The starting design was a nanobody directed at an XRE family DNA-binding transcriptional regulator from Bacteroidota. Its CDR2 and CDR3 loops sat against a largely helical, glutamate-rich surface. All structures and binding effects described here were computed, not measured.

Target sequence: MLFSEKIKQLREERSMPQRLPAAELEIDTATYCKIERGDRRAKRNQVTTLSKIFKVNEEELVVLWLADQIMTLVENDKQVAAKALEIVKQNV

Starting nanobody: EVQLVESGGGLVQPGGSLTLSCAASGSVTSNDSMAWYRQAPGKKRELVAGIGFLGHTNYADSVKGRFTISRDNAKNSVYLQMNSLRAEDTAVYYCAVNTAARGFKWHWGQGTLVTVSS

The predicted pose of the binder on its target:
Amino acid sequence: MLFSEKIKQLREERSMPQRLPAAELEIDTATYCKIERGDRRAKRNQVTTLSKIFKVNEEELVVLWLADQIMTLVENDKQVAAKALEIVKQNV
Amino acid sequence: EVQLVESGGGLVQPGGSLTLSCAASGSVTSNDSMAWYRQAPGKKRELVAGIGFLGHTNYADSVKGRFTISRDNAKNSVYLQMNSLRAEDTAVYYCAVNTAARGFKWHWGQGTLVTVSS
């Protein structure tokens, strides 16, 4: 999962323990660990908070967060997913 | 299979300017983030400037207002304009790419030396 992998990279690059972003998100460390593994999807407001914690552009994180959801949506129809995404791109 | 080739390093006097360039080849796209890091003798490698895949930039506090990162997606290239150079900017500068596909791996160039001295 793109979002989860990026969040893990950002935290590790800053030598930050999981308990710090967990505290800022007001969740326990176990729940944060699930988000970082991709076992739990962050809520939209948690993406905003993470962008502030790691001092990165929020929109770039939102792109990855949305991309993960789209990949999950199309995972059983990969043969036609690219065409569907082309149509979506033309209408957004 | 990412290759990064830095150029533009050299000897410059305090207050001078340099432009570093980095050409990326292989599996690099406009969806990848690019950055410049530096390592001075006896110090850890540190972020100097980054530019994301939406074009947003970030800078180390020590270089804000003096350095400018930019990218040219058509050439898969990233640049660092360094103005008002100081002795403390002396370091090996590394081009870096963080590829978005399959886990956000960092790829590094070999580095280019910048020496700021009278």

With each chain numbered sequentially, CDR2 residues Phe53, Leu54 and His56 covered the target from Asn57 to Leu64, while CDR3 residues Phe104 and Trp106 lay along the helix bearing target Leu2 to Glu13. Each mutant was built from, and compared with, the best design so far, called the template.

## H56S

Binder His56, which lay against target Asn57 and hydrogen-bonded to it, became serine. Predicted affinity was essentially unchanged, and the template was retained. Serine still touched Asn57 but bonded to target Glu60 instead, apparently an even trade.

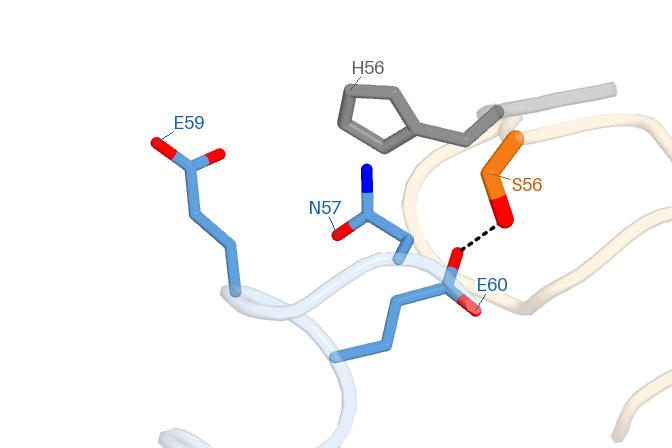
H56S beside target Asn57, Glu59 and Glu60, with the old side chain gray, the new one orange and target residues blue. Only one of the repeated predictions is pictured each time, with dashes for its possible hydrogen bonds; the text follows the consensus of the predictions, so the two can differ.

## F53K

Lysine replaced binder Phe53, whose ring rested on target Glu60, Val63 and Leu64. The substitution was predicted to be very harmful. No reliable pose emerged, but a charged group probably suited the two aliphatic residues poorly.

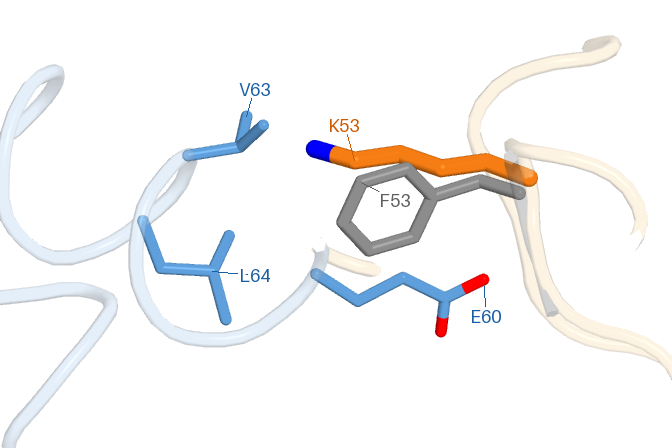
F53K overlaid on the template's pose, with target Glu60, Val63 and Leu64.

## F53N

The same ring over target Val63 and Leu64 was exchanged for asparagine. Predicted affinity was far lower. The binding geometry was uncertain, but since a neutral amide also fared badly, lost hydrophobic contact was the likely common cause.

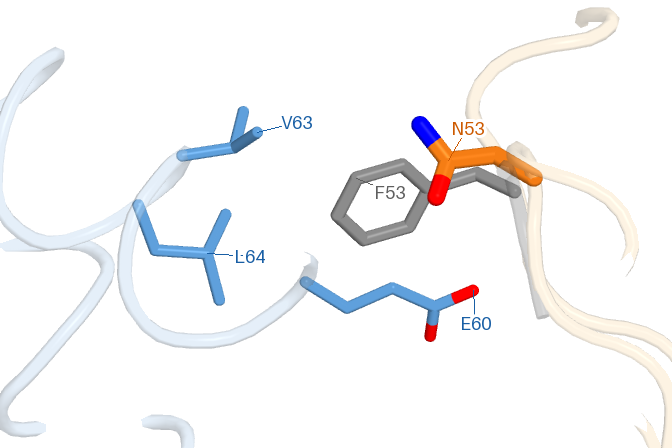
F53N overlaid on the template's pose, with target Glu60, Val63 and Leu64.

## L54G

Binder Leu54, which leaned on target Glu59 and Glu60 and made a backbone hydrogen bond to the latter, became glycine. This was computed to be strongly unfavorable. The mutant could not be placed with confidence; glycine presumably removed packing and loosened the loop.

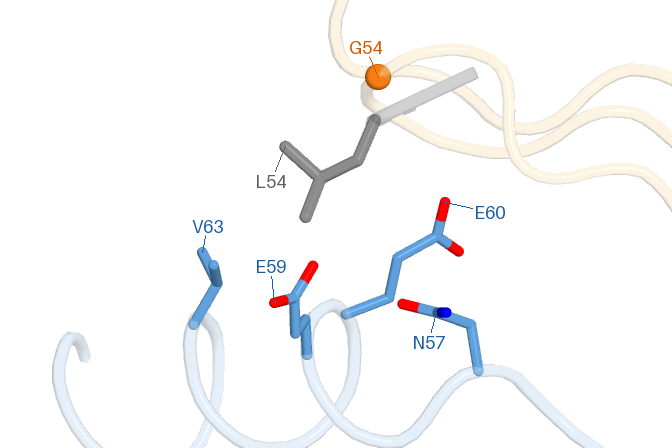
L54G overlaid on the template's pose, near target Glu59 and Glu60.

## W106E

Glutamate replaced binder Trp106, which touched target Gln9 and hydrogen-bonded to Glu13. The substitution was predicted to be harmless, without displacing the template. Glu106 bonded to Gln9 and binder Tyr37 to Glu13, but contacts lost by binder Asn98 and Phe104 may have offset these gains.

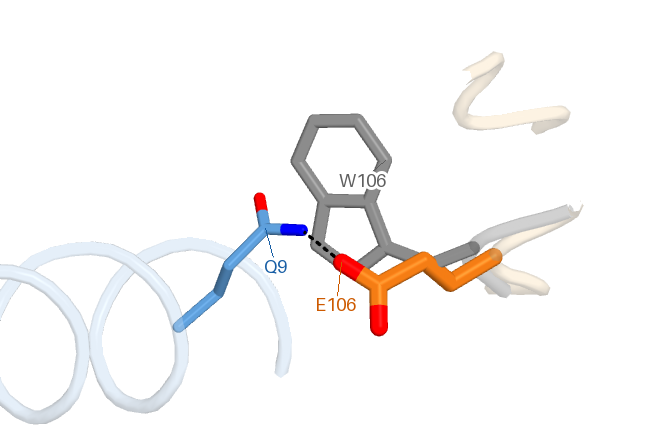
W106E at target Gln9, with the template overlaid on the mutant's pose.

## W106Q

Binder Trp106, still against target Gln9 and Glu13, next became glutamine. Predicted affinity was higher, and this mutant became the template. Gln106 bonded to Gln9, and binder Tyr37 again reached Glu13, although a few contacts elsewhere lapsed. The amide probably offered glutamate's hydrogen bonding without bringing negative charge near Glu13.

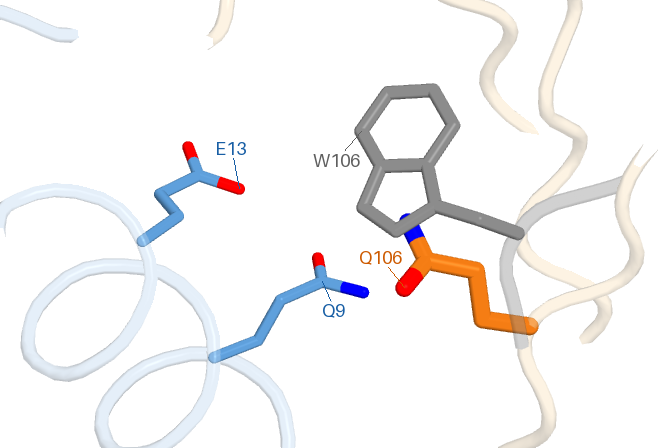
W106Q beside target Gln9 and Glu13.

## L54F+G55S+G103E

This mutant altered binder Leu54, then touching target Glu59, Glu60 and Val63; binder Gly55, backbone-bonded to Glu60; and binder Gly103, which grazed target Leu2. The combination was computed to be highly unfavorable. It gave no dependable pose. Larger side chains may have crowded the loops, but no single substitution could be blamed.

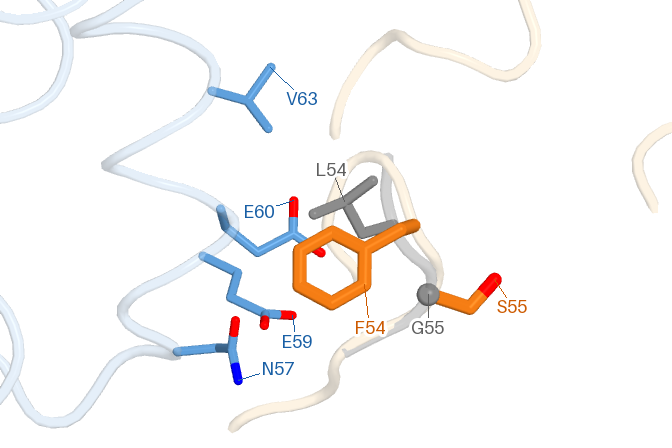
L54F+G55S overlaid on the template's pose, near target Glu59, Glu60 and Val63.

## H56F

Phenylalanine replaced binder His56, which hydrogen-bonded to target Asn57 and now also touched Glu60. Predicted affinity was lower. The nanobody sat differently, with the new ring on target Glu59, Glu60 and Val63. Unlike histidine or serine, phenylalanine offered no side-chain hydrogen bond, which may explain the shift.

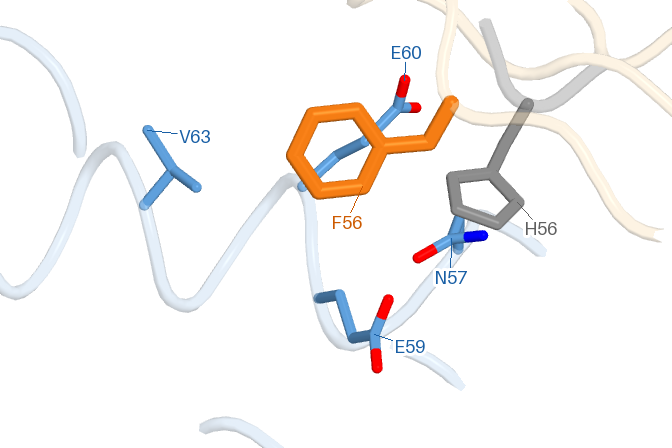
H56F among target Asn57, Glu59, Glu60 and Val63.

## S33D

Binder Ser33 in CDR1, only just in reach of target Lys6, became aspartate. The substitution was predicted to be helpful and joined the template. Asp33 formed a salt bridge with Lys6. This apparently outweighed both the nearby like charge of target Glu60 and the loss of a bridge between binder Asp61 and target Lys55.

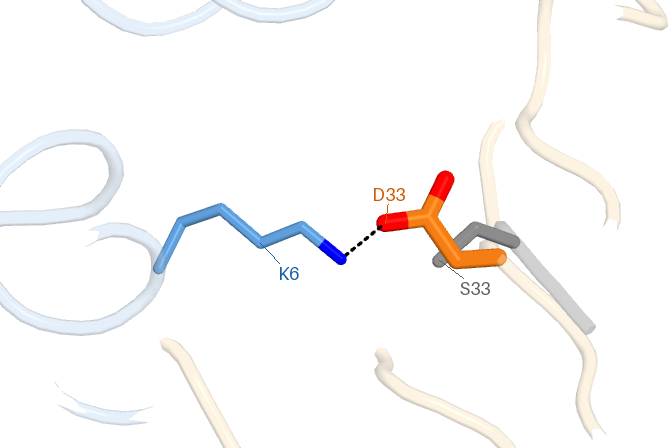
S33D beside target Lys6.

## D33R+L54T+F104V

Three binder residues changed together: Asp33, paired with target Lys6; Leu54, on target Glu59 and Glu60; and Phe104, spread across target Leu2, Glu5, Lys6 and Gln9. Predicted affinity was much lower. No trustworthy pose was obtained. Charge reversal beside Lys6 and the shrinking of two hydrophobic side chains could each have contributed.

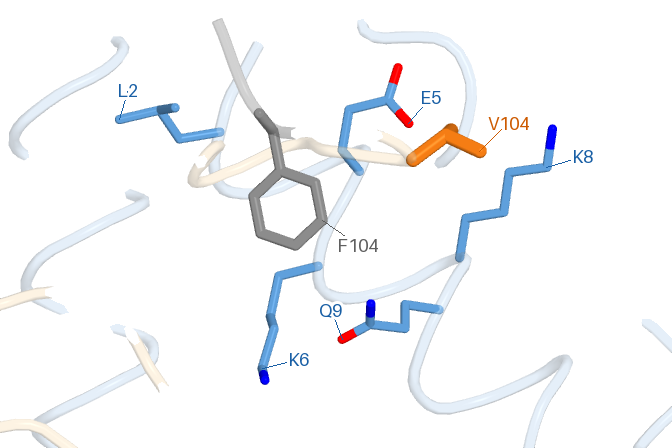
F104V overlaid on the template's pose, with target Leu2, Glu5, Lys6 and Gln9.

## V28I+H56S+A100Y

Of these binder residues, Val28 had no lasting target contact, His56 engaged target Asn57 and Glu60, and Ala100 touched target Leu2. The set was computed to be favorable, and all three substitutions were carried forward. Ile28 stayed off the interface, Ser56 hydrogen-bonded to Glu60, and Tyr100 spanned target Leu2 and Leu64 as binder Phe104 released Leu2. The tyrosine's wider hydrophobic coverage was a plausible reason, though it was never tested alone.

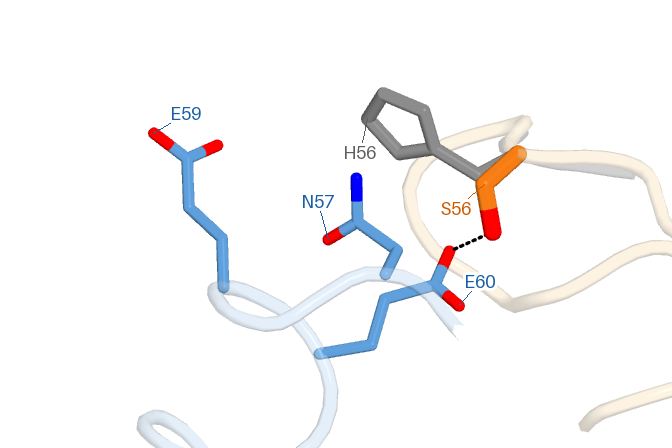
H56S beside target Asn57, Glu59 and Glu60.

## Y100W

Tryptophan replaced binder Tyr100, which lay on target Leu2 and Leu64. This was predicted to be harmful. Trp100 kept both contacts and added target Lys6, but binder Phe104 lost its packing on target Lys6 and Gln9. The larger ring probably disturbed its neighbor.

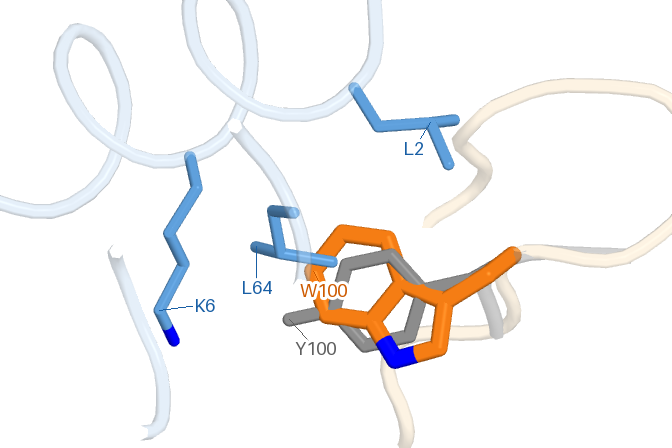
Y100W among target Leu2, Lys6 and Leu64.

## L54K

Binder Leu54, resting on target Glu59 and Glu60, became lysine. Predicted affinity was far lower. Although Lys54 made a salt bridge with Glu59, binder Phe53 left target Leu64 and binder Gln106 lost its bond to target Gln9. Leucine's nonpolar bulk seemingly seated the loop in a way that a complementary charge could not.

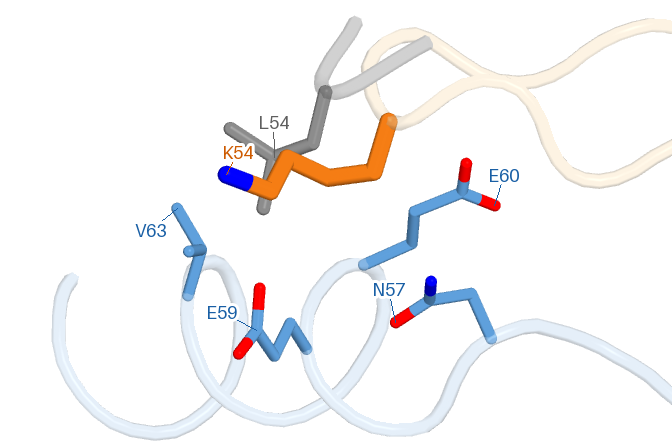
L54K near target Glu59, Glu60 and Val63.

## G55K+S56R+N58Y

Before these substitutions, binder Gly55 and Ser56 both hydrogen-bonded to target Glu60, while binder Asn58 brushed target Arg14, Lys55 and Val56. The mutant was computed to be unfavorable. Arg56 paired with target Glu59, Tyr58 met target Val56, and binder Asp61 regained its salt bridge. However, the position 55 backbone bond and the serine hydroxyl bond to Glu60 disappeared, perhaps costing more than was gained.

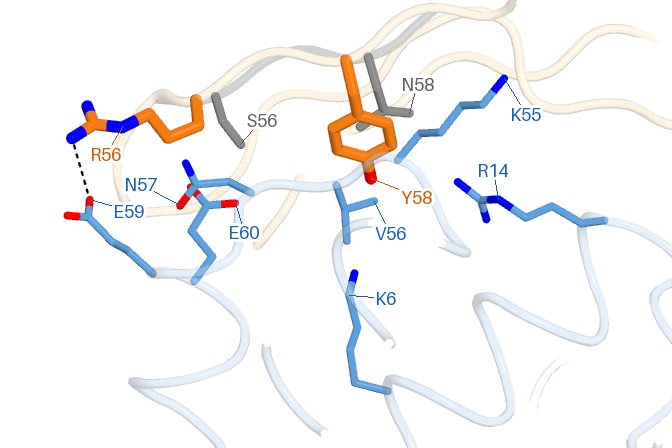
S56R+N58Y near target Val56, Asn57, Glu59 and Glu60.

## N98F

Phenylalanine replaced binder Asn98, by then hydrogen-bonded to target Gln9. Predicted affinity hardly moved, and the template stood. The ring settled against Gln9, possibly compensating for the bonds that both Asn98 and binder Gln106 had made to it.

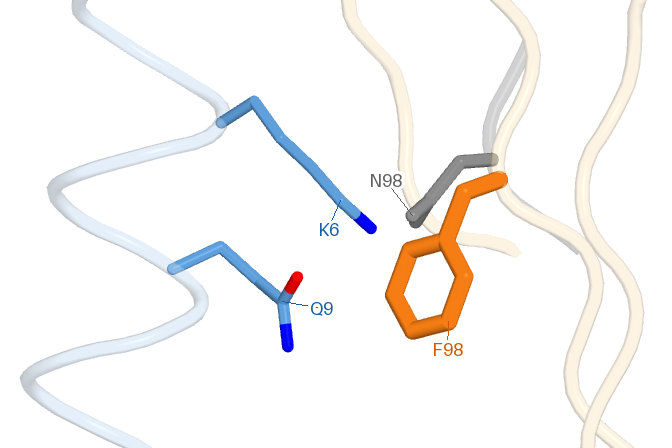
N98F beside target Lys6 and Gln9.

## L54H+S56L+Y100V

This mutant changed binder Leu54 and Ser56, which together held target Asn57, Glu59 and Glu60, and binder Tyr100, on target Leu2 and Leu64. It was predicted to be severely harmful. His54 scarcely reached Glu59, Leu56 made only packing contacts, and Val100 kept Leu2 alone. The backbone bonds from binder residues 53 to 56 to Glu60 all vanished, a likely cause that could not be traced to one substitution.

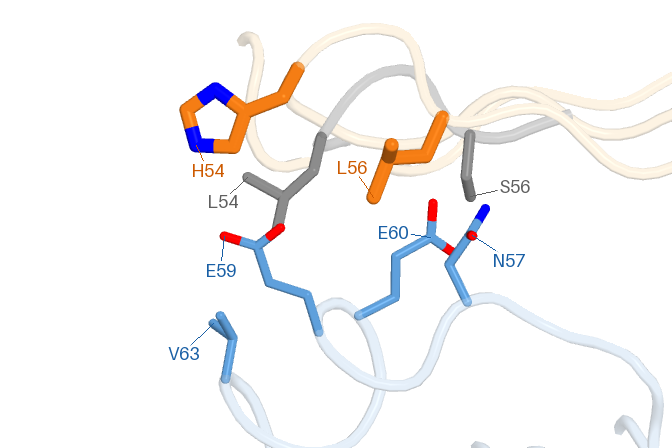
L54H+S56L near target Asn57, Glu59 and Glu60.

## The design and its target

The best design overall carried V28I+S33D+H56S+A100Y+W106Q. Its predicted affinity was far higher than that of the start, and its interface was modelled with moderate confidence.

Final nanobody: EVQLVESGGGLVQPGGSLTLSCAASGSITSNDDMAWYRQAPGKKRELVAGIGFLGSTNYADSVKGRFTISRDNAKNSVYLQMNSLRAEDTAVYYCAVNTYARGFKQHWGQGTLVTVSS

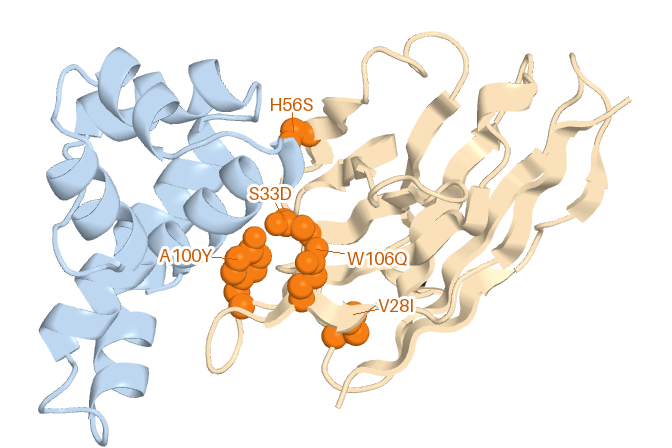
The final complex, with the target pale blue, the binder pale orange and side chains differing from the start as orange spheres.

The predictions favored a binder whose CDR2 gripped target Glu60 through backbone hydrogen bonds, with an aromatic Phe53 over target Val63 and Leu64 and a nonpolar Leu54 against the glutamates. Binder position 56 suited a hydrogen-bonding serine or histidine. Gly55 and Phe104 appeared worth keeping, though they were changed only in combinations.

Around this core, the preferred binder offered an acidic residue at 33 for target Lys6, a neutral amide at 106 for target Gln9, and framework Tyr37 for target Glu13. At position 100, tyrosine was favored over tryptophan for covering target Leu2 and Leu64. The predictions argued against polar replacements for Phe53, any tested departure from Leu54, phenylalanine at 56, and adding positive charge to CDR2 merely because the facing surface was acidic.